The target is a DUF4160 domain-containing protein from Cyanophyceae, possibly a single domain of the full protein.

Target sequence: MATVLRIDGYIVRIWSNDHLPCHVHIFKDNGECVINLVGENGNPELREFYGMKRKEVAKAIRIVYEHQKQLIAEWNQIHGE

The site centres on a helix rich in lysine and arginine, together with the loop leading into it and nearby strands. The binder is an antibody Fv with heavy (HC) and light (LC) chains.

Starting design: VH: QVQLVQSGAEVKKPGSSVKVSCKASGGTDELAVDSWVRQAPGQGLEWMGWILPSFGIANYAQKFQGRVIITADESSNTAYMELNSLKSEDTAVYYCAKEPELLENVKSADIDDAFDIWGQGTMVTVSS VL: DIVLTQTPLSLPVSLGDQASISCRSSQSLLNSNGNNYLHWYLQKPGQSPKLLIYKGSNRFSGVPDRFSGSGSGTDFTLKISRVEAEDLGVYFCSQDLRGEPITFGAGTKLELK

The predicted pose of the binder on its target:
Amino acid sequence: MATVLRIDGYIVRIWSNDHLPCHVHIFKDNGECVINLVGENGNPELREFYGMKRKEVAKAIRIVYEHQKQLIAEWNQIHGE
Amino acid sequence: QVQLVQSGAEVKKPGSSVKVSCKASGGTDELAVDSWVRQAPGQGLEWMGWILPSFGIANYAQKFQGRVIITADESSNTAYMELNSLKSEDTAVYYCAKEPELLENVKSADIDDAFDIWGQGTMVTVSS
Amino acid sequence: DIVLTQTPLSLPVSLGDQASISCRSSQSLLNSNGNNYLHWYLQKPGQSPKLLIYKGSNRFSGVPDRFSGSGSGTDFTLKISRVEAEDLGVYFCSQDLRGEPITFGAGTKLELK
């Protein structure tokens, strides 16, 4: 599992042994969410979250929106695009 | 100052659907969280789900999964809750509620987990 | 799901009385950040709920100082030092420790004797 972004106390990670669809795991304190980088309409999509506040989930999603292109590139590099 | 104004009362038959609107007035918050809560007559409060209006991302309580659809229209600052396959036990007042906006002021961040603004409620009566 | 048990369900009072309402959680609501994710609302007759206390003990803006919240972990108390007519209604505790599901207590009706 590789850390690909650290911002505002959020840690964005990609697992090297994961499968499509491309996604990130985002950690904040003791909470986690999983966000698909490209959902049905081409935008990020929340898959699930655990132990995160709703406002923390919202900020995690905004981080993915703001860095979507970078994160897709990191996914492809890790998984041999 | 944000205010939430909901659509009017509805009378529905079992098996039908209802769609309740909730219009926000005032400023916008990209990280806004809207929740829907219902209250059957003489009963307590029951959380139904939430939406991130700016992203169109909704999550639902397990009890309502598959029957509830929560959406938002950013251009009109309006959220919607649609409940399908109505039963008599769905008779309730339906509320929309907002969590406080994220402001640069640290004091405002202290209440980010509670509902500080509620709509006036929409009575939905399900009877044959 | 985290179950919140309020006691009493009905609390008859005279104006000027001190009132105390308990909320007990099936799981600790104390987060590792030191905050208790327990909130109190008042619903006056015919009105929507209004926030009184957030995170165990913090009064919401405009809430009189006769209201106080206390407790931590699983046991929480809302106190009213001197009940006024405008305080009558149903009090609910609520929790959102893990973001969802959000759960509520059954309510405590504060009413005149």

Numbering runs sequentially along each chain, and residues without an HC or LC label belong to the target. All complexes here are models, and the binding outcomes are predicted from them rather than measured. Each variant is built on the best design so far and compared with it.

For the HC L52Y plus LC D96G variant, binding to the target probably deteriorates sharply. In the starting design, HC Leu52 in CDR-H2 rests against Ala58, while LC Asp96 in CDR-L3 forms salt bridges with Lys53 and Arg54. The variant has no reliable pose. Tyrosine may crowd the helix, and glycine removes a complementary charge, but their effects cannot be separated.

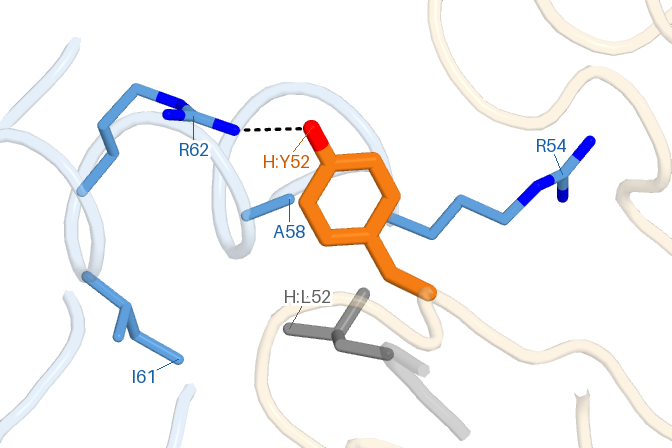
HC L52Y near target Arg54, Ala58, Ile61 and Arg62, with the old side chain gray, the new one orange and target residues blue. Each close-up shows one of several predicted models, with close polar atoms joined by dashes; a bond that most other predictions lack is treated as absent in the text.

The HC E99R plus LC E100I variant — drop; predicted to bind much worse. HC Glu99 in CDR-H3 normally pairs with Arg54, and LC Glu100 in CDR-L3 lies against Phe49. Again the model finds no convincing placement. Both changes remove acids facing a basic site, and the new arginine plausibly repels Arg54.

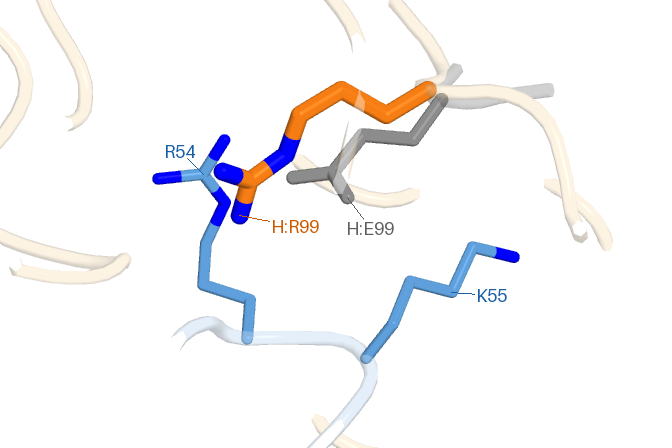
HC E99R, laid onto the earlier design's pose, with target Arg54 and Lys55.

The HC E30D plus HC L31I variant shows essentially unchanged predicted binding and is not kept. In CDR-H1, HC Glu30 forms a salt bridge with Arg62, and HC Leu31 lies across Ala58, Lys59 and Arg62. Neither replacement holds a stable contact. However, HC Asp34 gains a salt bridge with Arg54 and HC Ile111 meets Lys55, which may compensate.

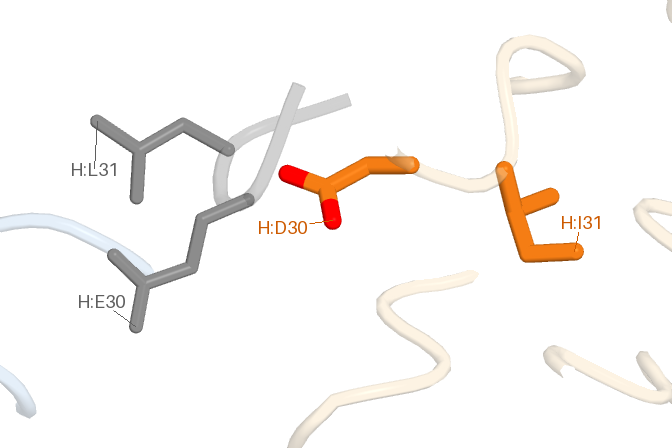
HC E30D and HC L31I, with the old binder laid onto the new pose and no target residue near enough to draw.

The thing to know about HC D29S plus HC E101Y is that the pair is predicted to weaken the interaction. Serine loses the salt bridge from HC Asp29 in CDR-H1 to Lys55. HC position 101 in CDR-H3 only grazes Lys55, whether glutamate or tyrosine. Less negative charge around that lysine is the likely cost.

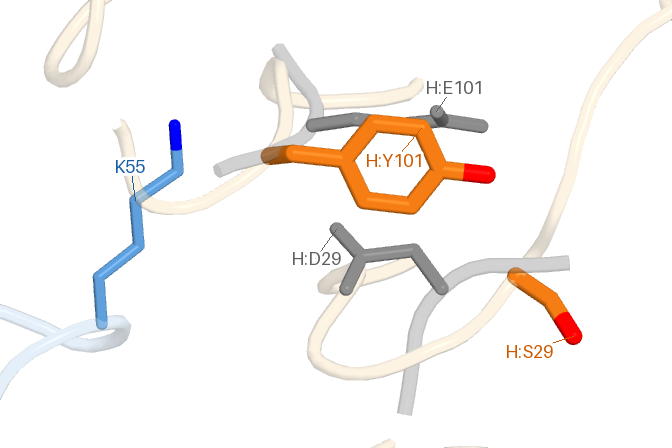
HC D29S and HC E101Y with target Lys55.

For the HC F55I plus HC D113Q variant, binding probably deteriorates severely. The ring of HC Phe55 in CDR-H2 covers Ile61, Arg62 and Tyr65, while HC Asp113 in CDR-H3 touches Lys53 and hydrogen-bonds to the Arg54 backbone. No dependable complex emerges for the variant. Losing either the broad ring or the charge could be responsible.

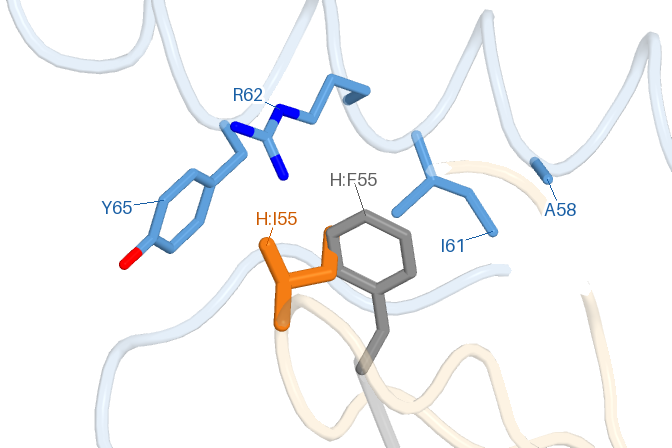
HC F55I with target Ala58, Ile61, Arg62 and Tyr65.

The LC G99N plus LC E100T variant — drop; expected to bind worse. LC Gly99 in CDR-L3 makes a backbone-mediated hydrogen bond with Arg54, whereas asparagine bonds to the Gly51 backbone instead. Threonine gives up the contact of LC Glu100 with Phe49, and LC Arg98 settles against Gly51. The new contacts apparently do not repay the old ones.

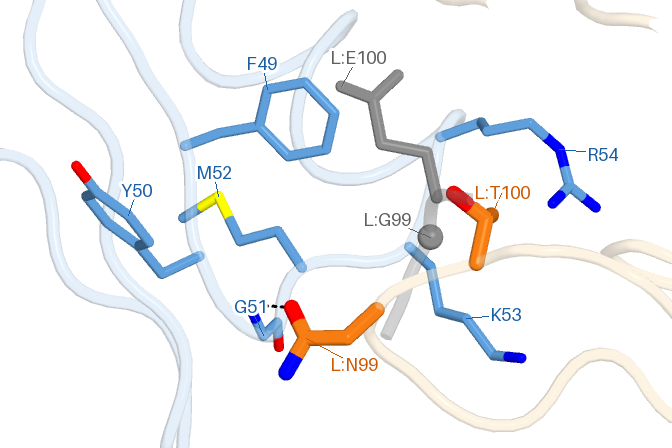
LC G99N and LC E100T with the target stretch from Phe49 to Arg54.

The HC L52I plus HC F55Y variant shows better predicted binding and becomes the best design so far. HC Ile52 still sits against Ala58, and HC Tyr55 still covers Ile61, Arg62 and Tyr65, so the contacts do not explain the gain. Isoleucine's branching may steady CDR-H2, and tyrosine's hydroxyl may suit a partly polar surface. Both changes carry forward.

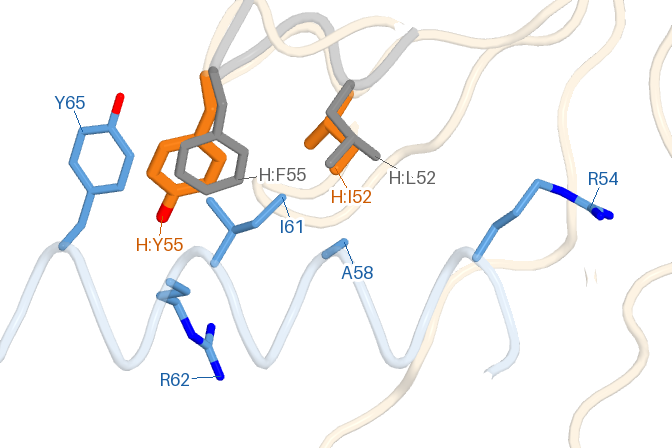
HC L52I and HC F55Y with target Arg54, Ala58, Ile61, Arg62 and Tyr65.

The thing to know about HC N59G plus LC D96W is that the pair greatly weakens the modelled interaction. Glycine removes the glancing contact of HC Asn59 in CDR-H2 with Phe49. Tryptophan loses the bonds of LC Asp96 to Lys53 and Arg54 and finds no lasting partner. The pose shifts, and although salt bridges form elsewhere, CDR-H1 loses packing along the helix. A bulky neutral ring seems a poor substitute for this acid.

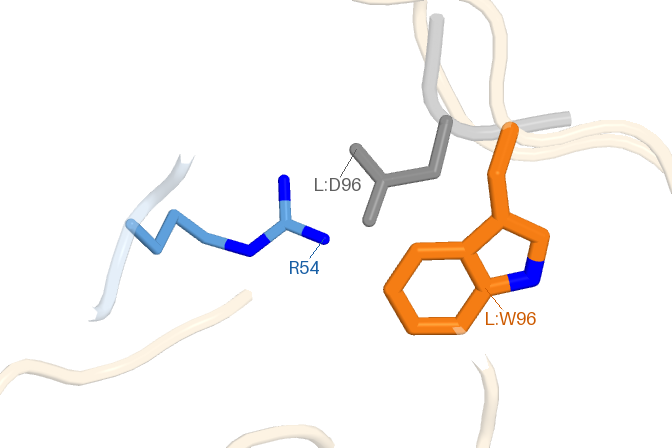
LC D96W with target Arg54.

For the HC D34I plus LC R98P variant, binding probably improves, and both changes enter the best design so far. HC position 34 in CDR-H1 has no consistent target contact before or after. In CDR-L3, LC Arg98 only brushes the target, whereas proline nestles against Gly51, Met52 and Lys53. LC Gly99 trades its Arg54 bond for a backbone-to-backbone bond with Met52. HC Asp112 now pairs with Lys53, and HC Asn59 replaces LC Glu100 against Phe49. Proline may fix a useful loop shape while removing a positive charge, though HC Ile34 could contribute indirectly.

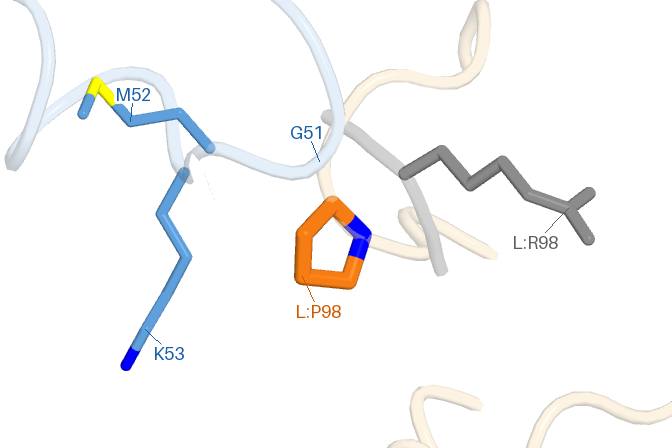
LC R98P with target Gly51, Met52 and Lys53.

The HC Y55F plus LC P98R variant — drop; predicted to bind worse. HC Phe55 keeps the same partners as tyrosine, but LC Arg98 only skims Gly51 and Met52. LC Gly99 returns from Met52 to Arg54, and the salt bridge from HC Asp112 to Lys53 disappears. This reversal suggests that proline organizes those contacts, although the lost hydroxyl may also matter.

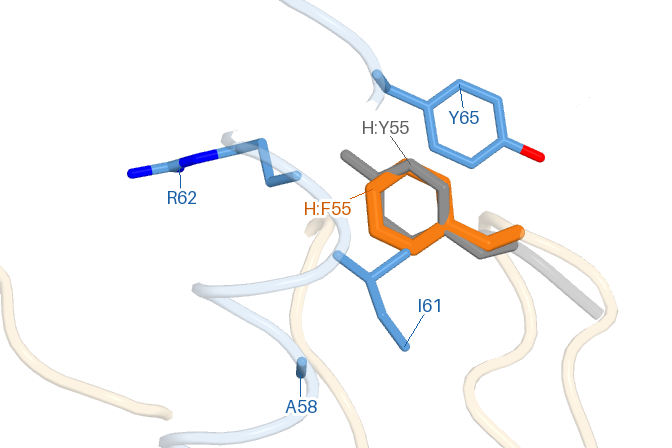
HC Y55F with target Ala58, Ile61, Arg62 and Tyr65.

The HC I52L plus HC L102F variant shows poorer predicted binding. HC Leu52 meets Ala58 as isoleucine does, and HC Phe102 in CDR-H3 lies against Lys55 and Lys59 as leucine does. The contacts leave the decline unexplained, and a subtler mismatch of shape could lie at either position.

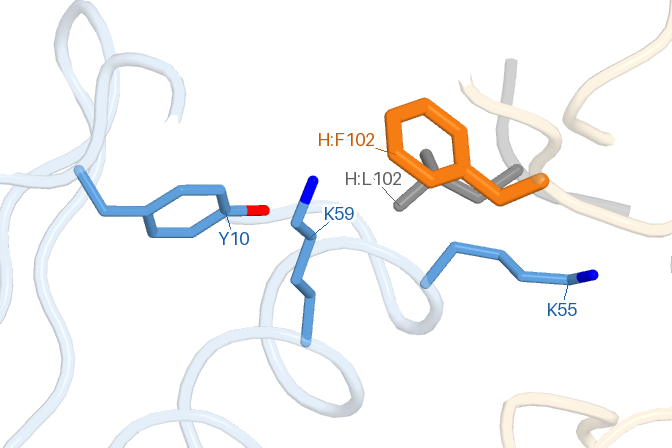
HC L102F with target Tyr10, Lys55 and Lys59.

The thing to know about HC Y55I plus LC S32H is that the pair is expected to weaken the interaction considerably. HC Ile55 retains Ile61 and Tyr65 but no longer reaches Arg62. In CDR-L1, histidine replaces the hydrogen bond from LC Ser32 to Asn30 with a faint touch. A flat ring and a small hydroxyl side chain appear to fit these spots better.

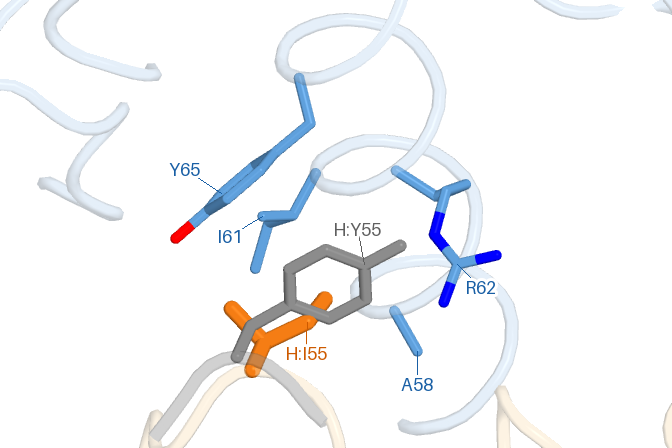
HC Y55I with target Ala58, Ile61, Arg62 and Tyr65.

For the HC D113S plus LC P98E variant, binding probably deteriorates a great deal. HC position 113 has no stable contact with either side chain. LC Glu98 keeps proline's partners but brings its charge close to Glu56, and the bond from LC Gly99 to Met52 is lost. Repulsion and a looser loop may outweigh a regained hydrogen bond between HC Leu31 and Lys55. Even on this basic site, an acid can meet the wrong neighbour.

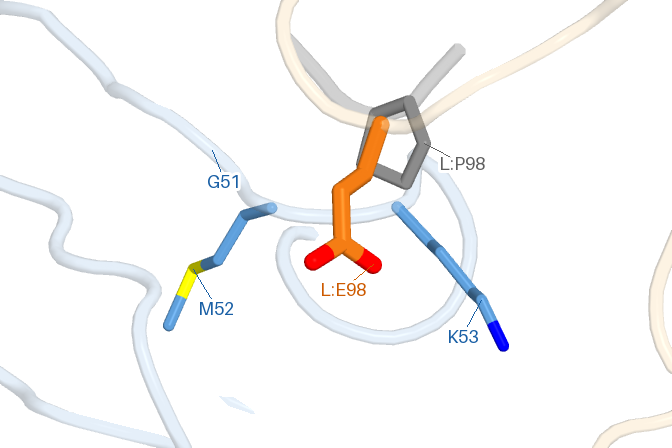
LC P98E with target Gly51, Met52 and Lys53.

The HC L31E plus HC Y55L variant — drop; modelled binding is far worse. HC Glu31 keeps only Lys59 of leucine's partners, giving up Ala58 and Arg62, and HC Leu55 falls short of Tyr65. HC Glu30 and HC Ser54 gain hydrogen bonds to Arg62, but these seemingly cannot replace nonpolar coverage of the helix.

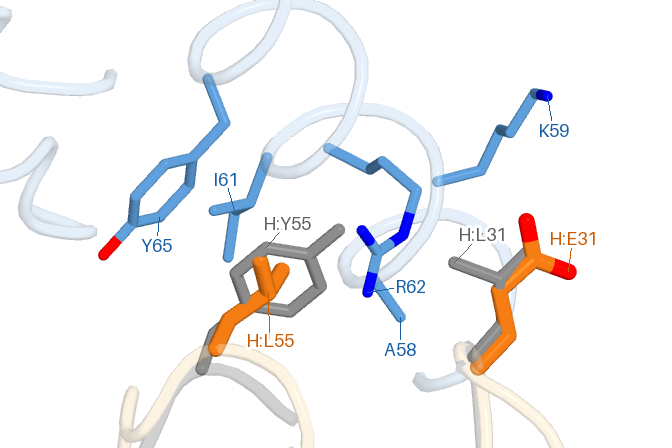
HC L31E and HC Y55L with target Ala58, Lys59, Ile61, Arg62 and Tyr65.

The HC I52L plus LC P98R variant shows much poorer predicted binding. HC Leu52 touches Ile61 as well as Ala58. LC Arg98 forms a salt bridge with Glu56, but sits near the like-charged Lys53 and loses proline's packing on Gly51 and Met52. The bonds from LC Gly99 to Met52 and LC Ser32 to Asn30 both vanish. The Met52 bond fails with either arginine or glutamate here, which points to loop shape more than charge.

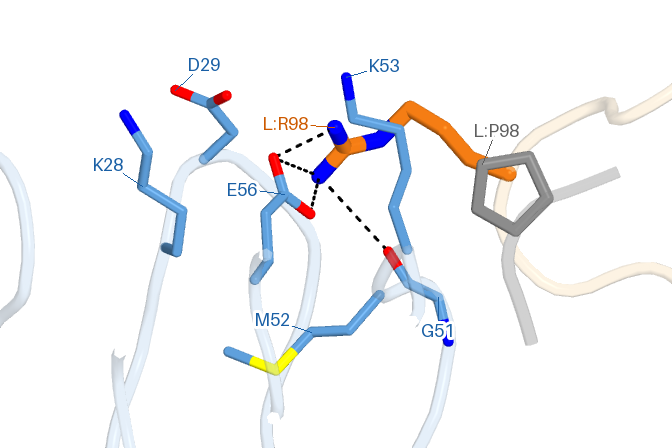
LC P98R with target Lys28, Asp29, Gly51, Met52, Lys53 and Glu56.

The thing to know about HC L31E plus HC Y55M is that the pair is predicted to weaken the interaction markedly. HC Glu31 stays against Ala58 and Lys59 and forms a salt bridge with Arg62, while HC Met55 keeps Ile61 and Tyr65 but loses Arg62. HC Glu99 gains a salt bridge with Lys55 as HC Pro100 loses its hydrogen bond there. Extra charge pairs again appear insufficient when leucine and the aromatic ring are gone.

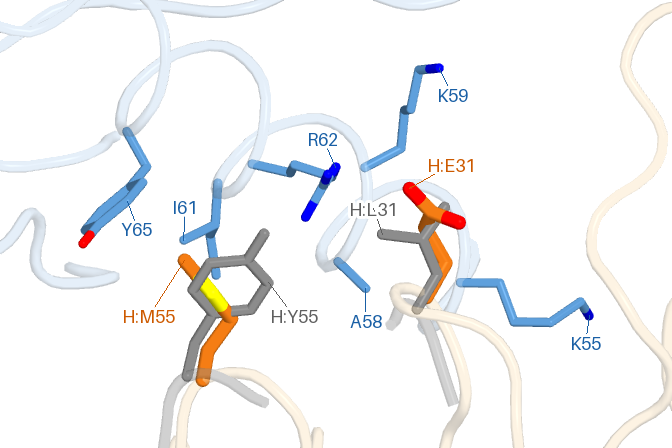
HC L31E and HC Y55M with target Lys55, Ala58, Lys59, Ile61, Arg62 and Tyr65.

For the HC L31F plus HC L102G variant, binding probably deteriorates. HC Phe31 preserves leucine's contacts with Ala58, Lys59 and Arg62. HC Gly102 loses Lys59 and hardly reaches Lys55. The likelier cost is the missing side chain against the nonpolar stems of those lysines, though phenylalanine is not tested alone.

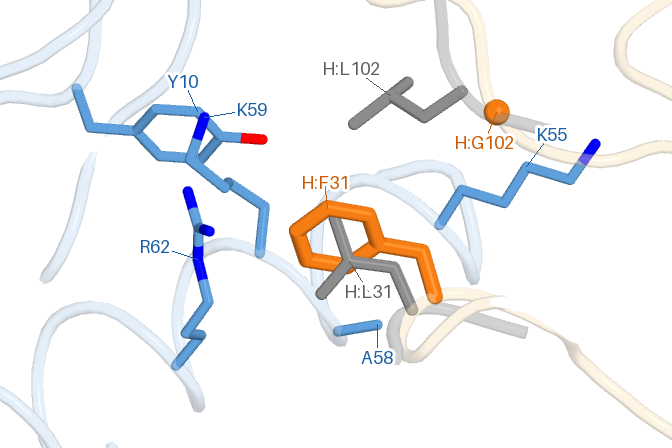
HC L31F and HC L102G with target Tyr10, Lys55, Ala58, Lys59 and Arg62.

The best design overall carries HC D34I, HC L52I, HC F55Y and LC R98P. It is predicted to bind far better than the starting design, with a confidently modelled interface.

Final design: VH: QVQLVQSGAEVKKPGSSVKVSCKASGGTDELAVISWVRQAPGQGLEWMGWIIPSYGIANYAQKFQGRVIITADESSNTAYMELNSLKSEDTAVYYCAKEPELLENVKSADIDDAFDIWGQGTMVTVSS VL: DIVLTQTPLSLPVSLGDQASISCRSSQSLLNSNGNNYLHWYLQKPGQSPKLLIYKGSNRFSGVPDRFSGSGSGTDFTLKISRVEAEDLGVYFCSQDLPGEPITFGAGTKLELK

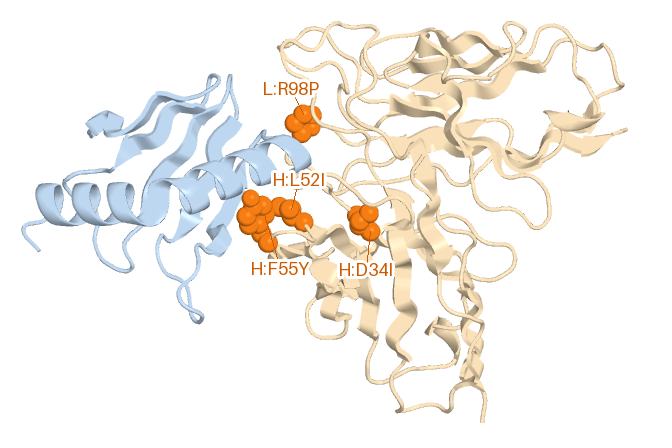
The whole final complex, with the target pale blue, the binder pale orange and side chains that differ from the start as orange spheres.

Because every variant pairs changes, preferences at single positions remain inferences. The predictions favor nonpolar coverage of the target helix: an aromatic ring at HC 55, tyrosine in the best design, over Ile61, Arg62 and Tyr65; isoleucine at HC 52 against Ala58; and leucines at HC 31 and HC 102 along the basic side chains. HC Trp50 and HC Ile57, never varied, extend this surface to Phe49 and Leu46.

They also favor acids placed against specific charges, above all HC Glu99 and LC Asp96 at Arg54, supported by HC Asp112 at Lys53, HC Glu104 at Lys59 and HC Glu30 at Arg62. Beside the Gly51 to Lys53 loop, they favor LC Pro98 followed by LC Gly99, whose backbone bonds to Met52, with a small LC Ser32 bonding to Asn30.

The changes to avoid, on these predictions, are removing or reversing the acids at Arg54, putting a non-aromatic side chain at HC 55, placing either charge at LC 98, and trading the leucines' packing for an acid at HC 31 or a glycine at HC 102.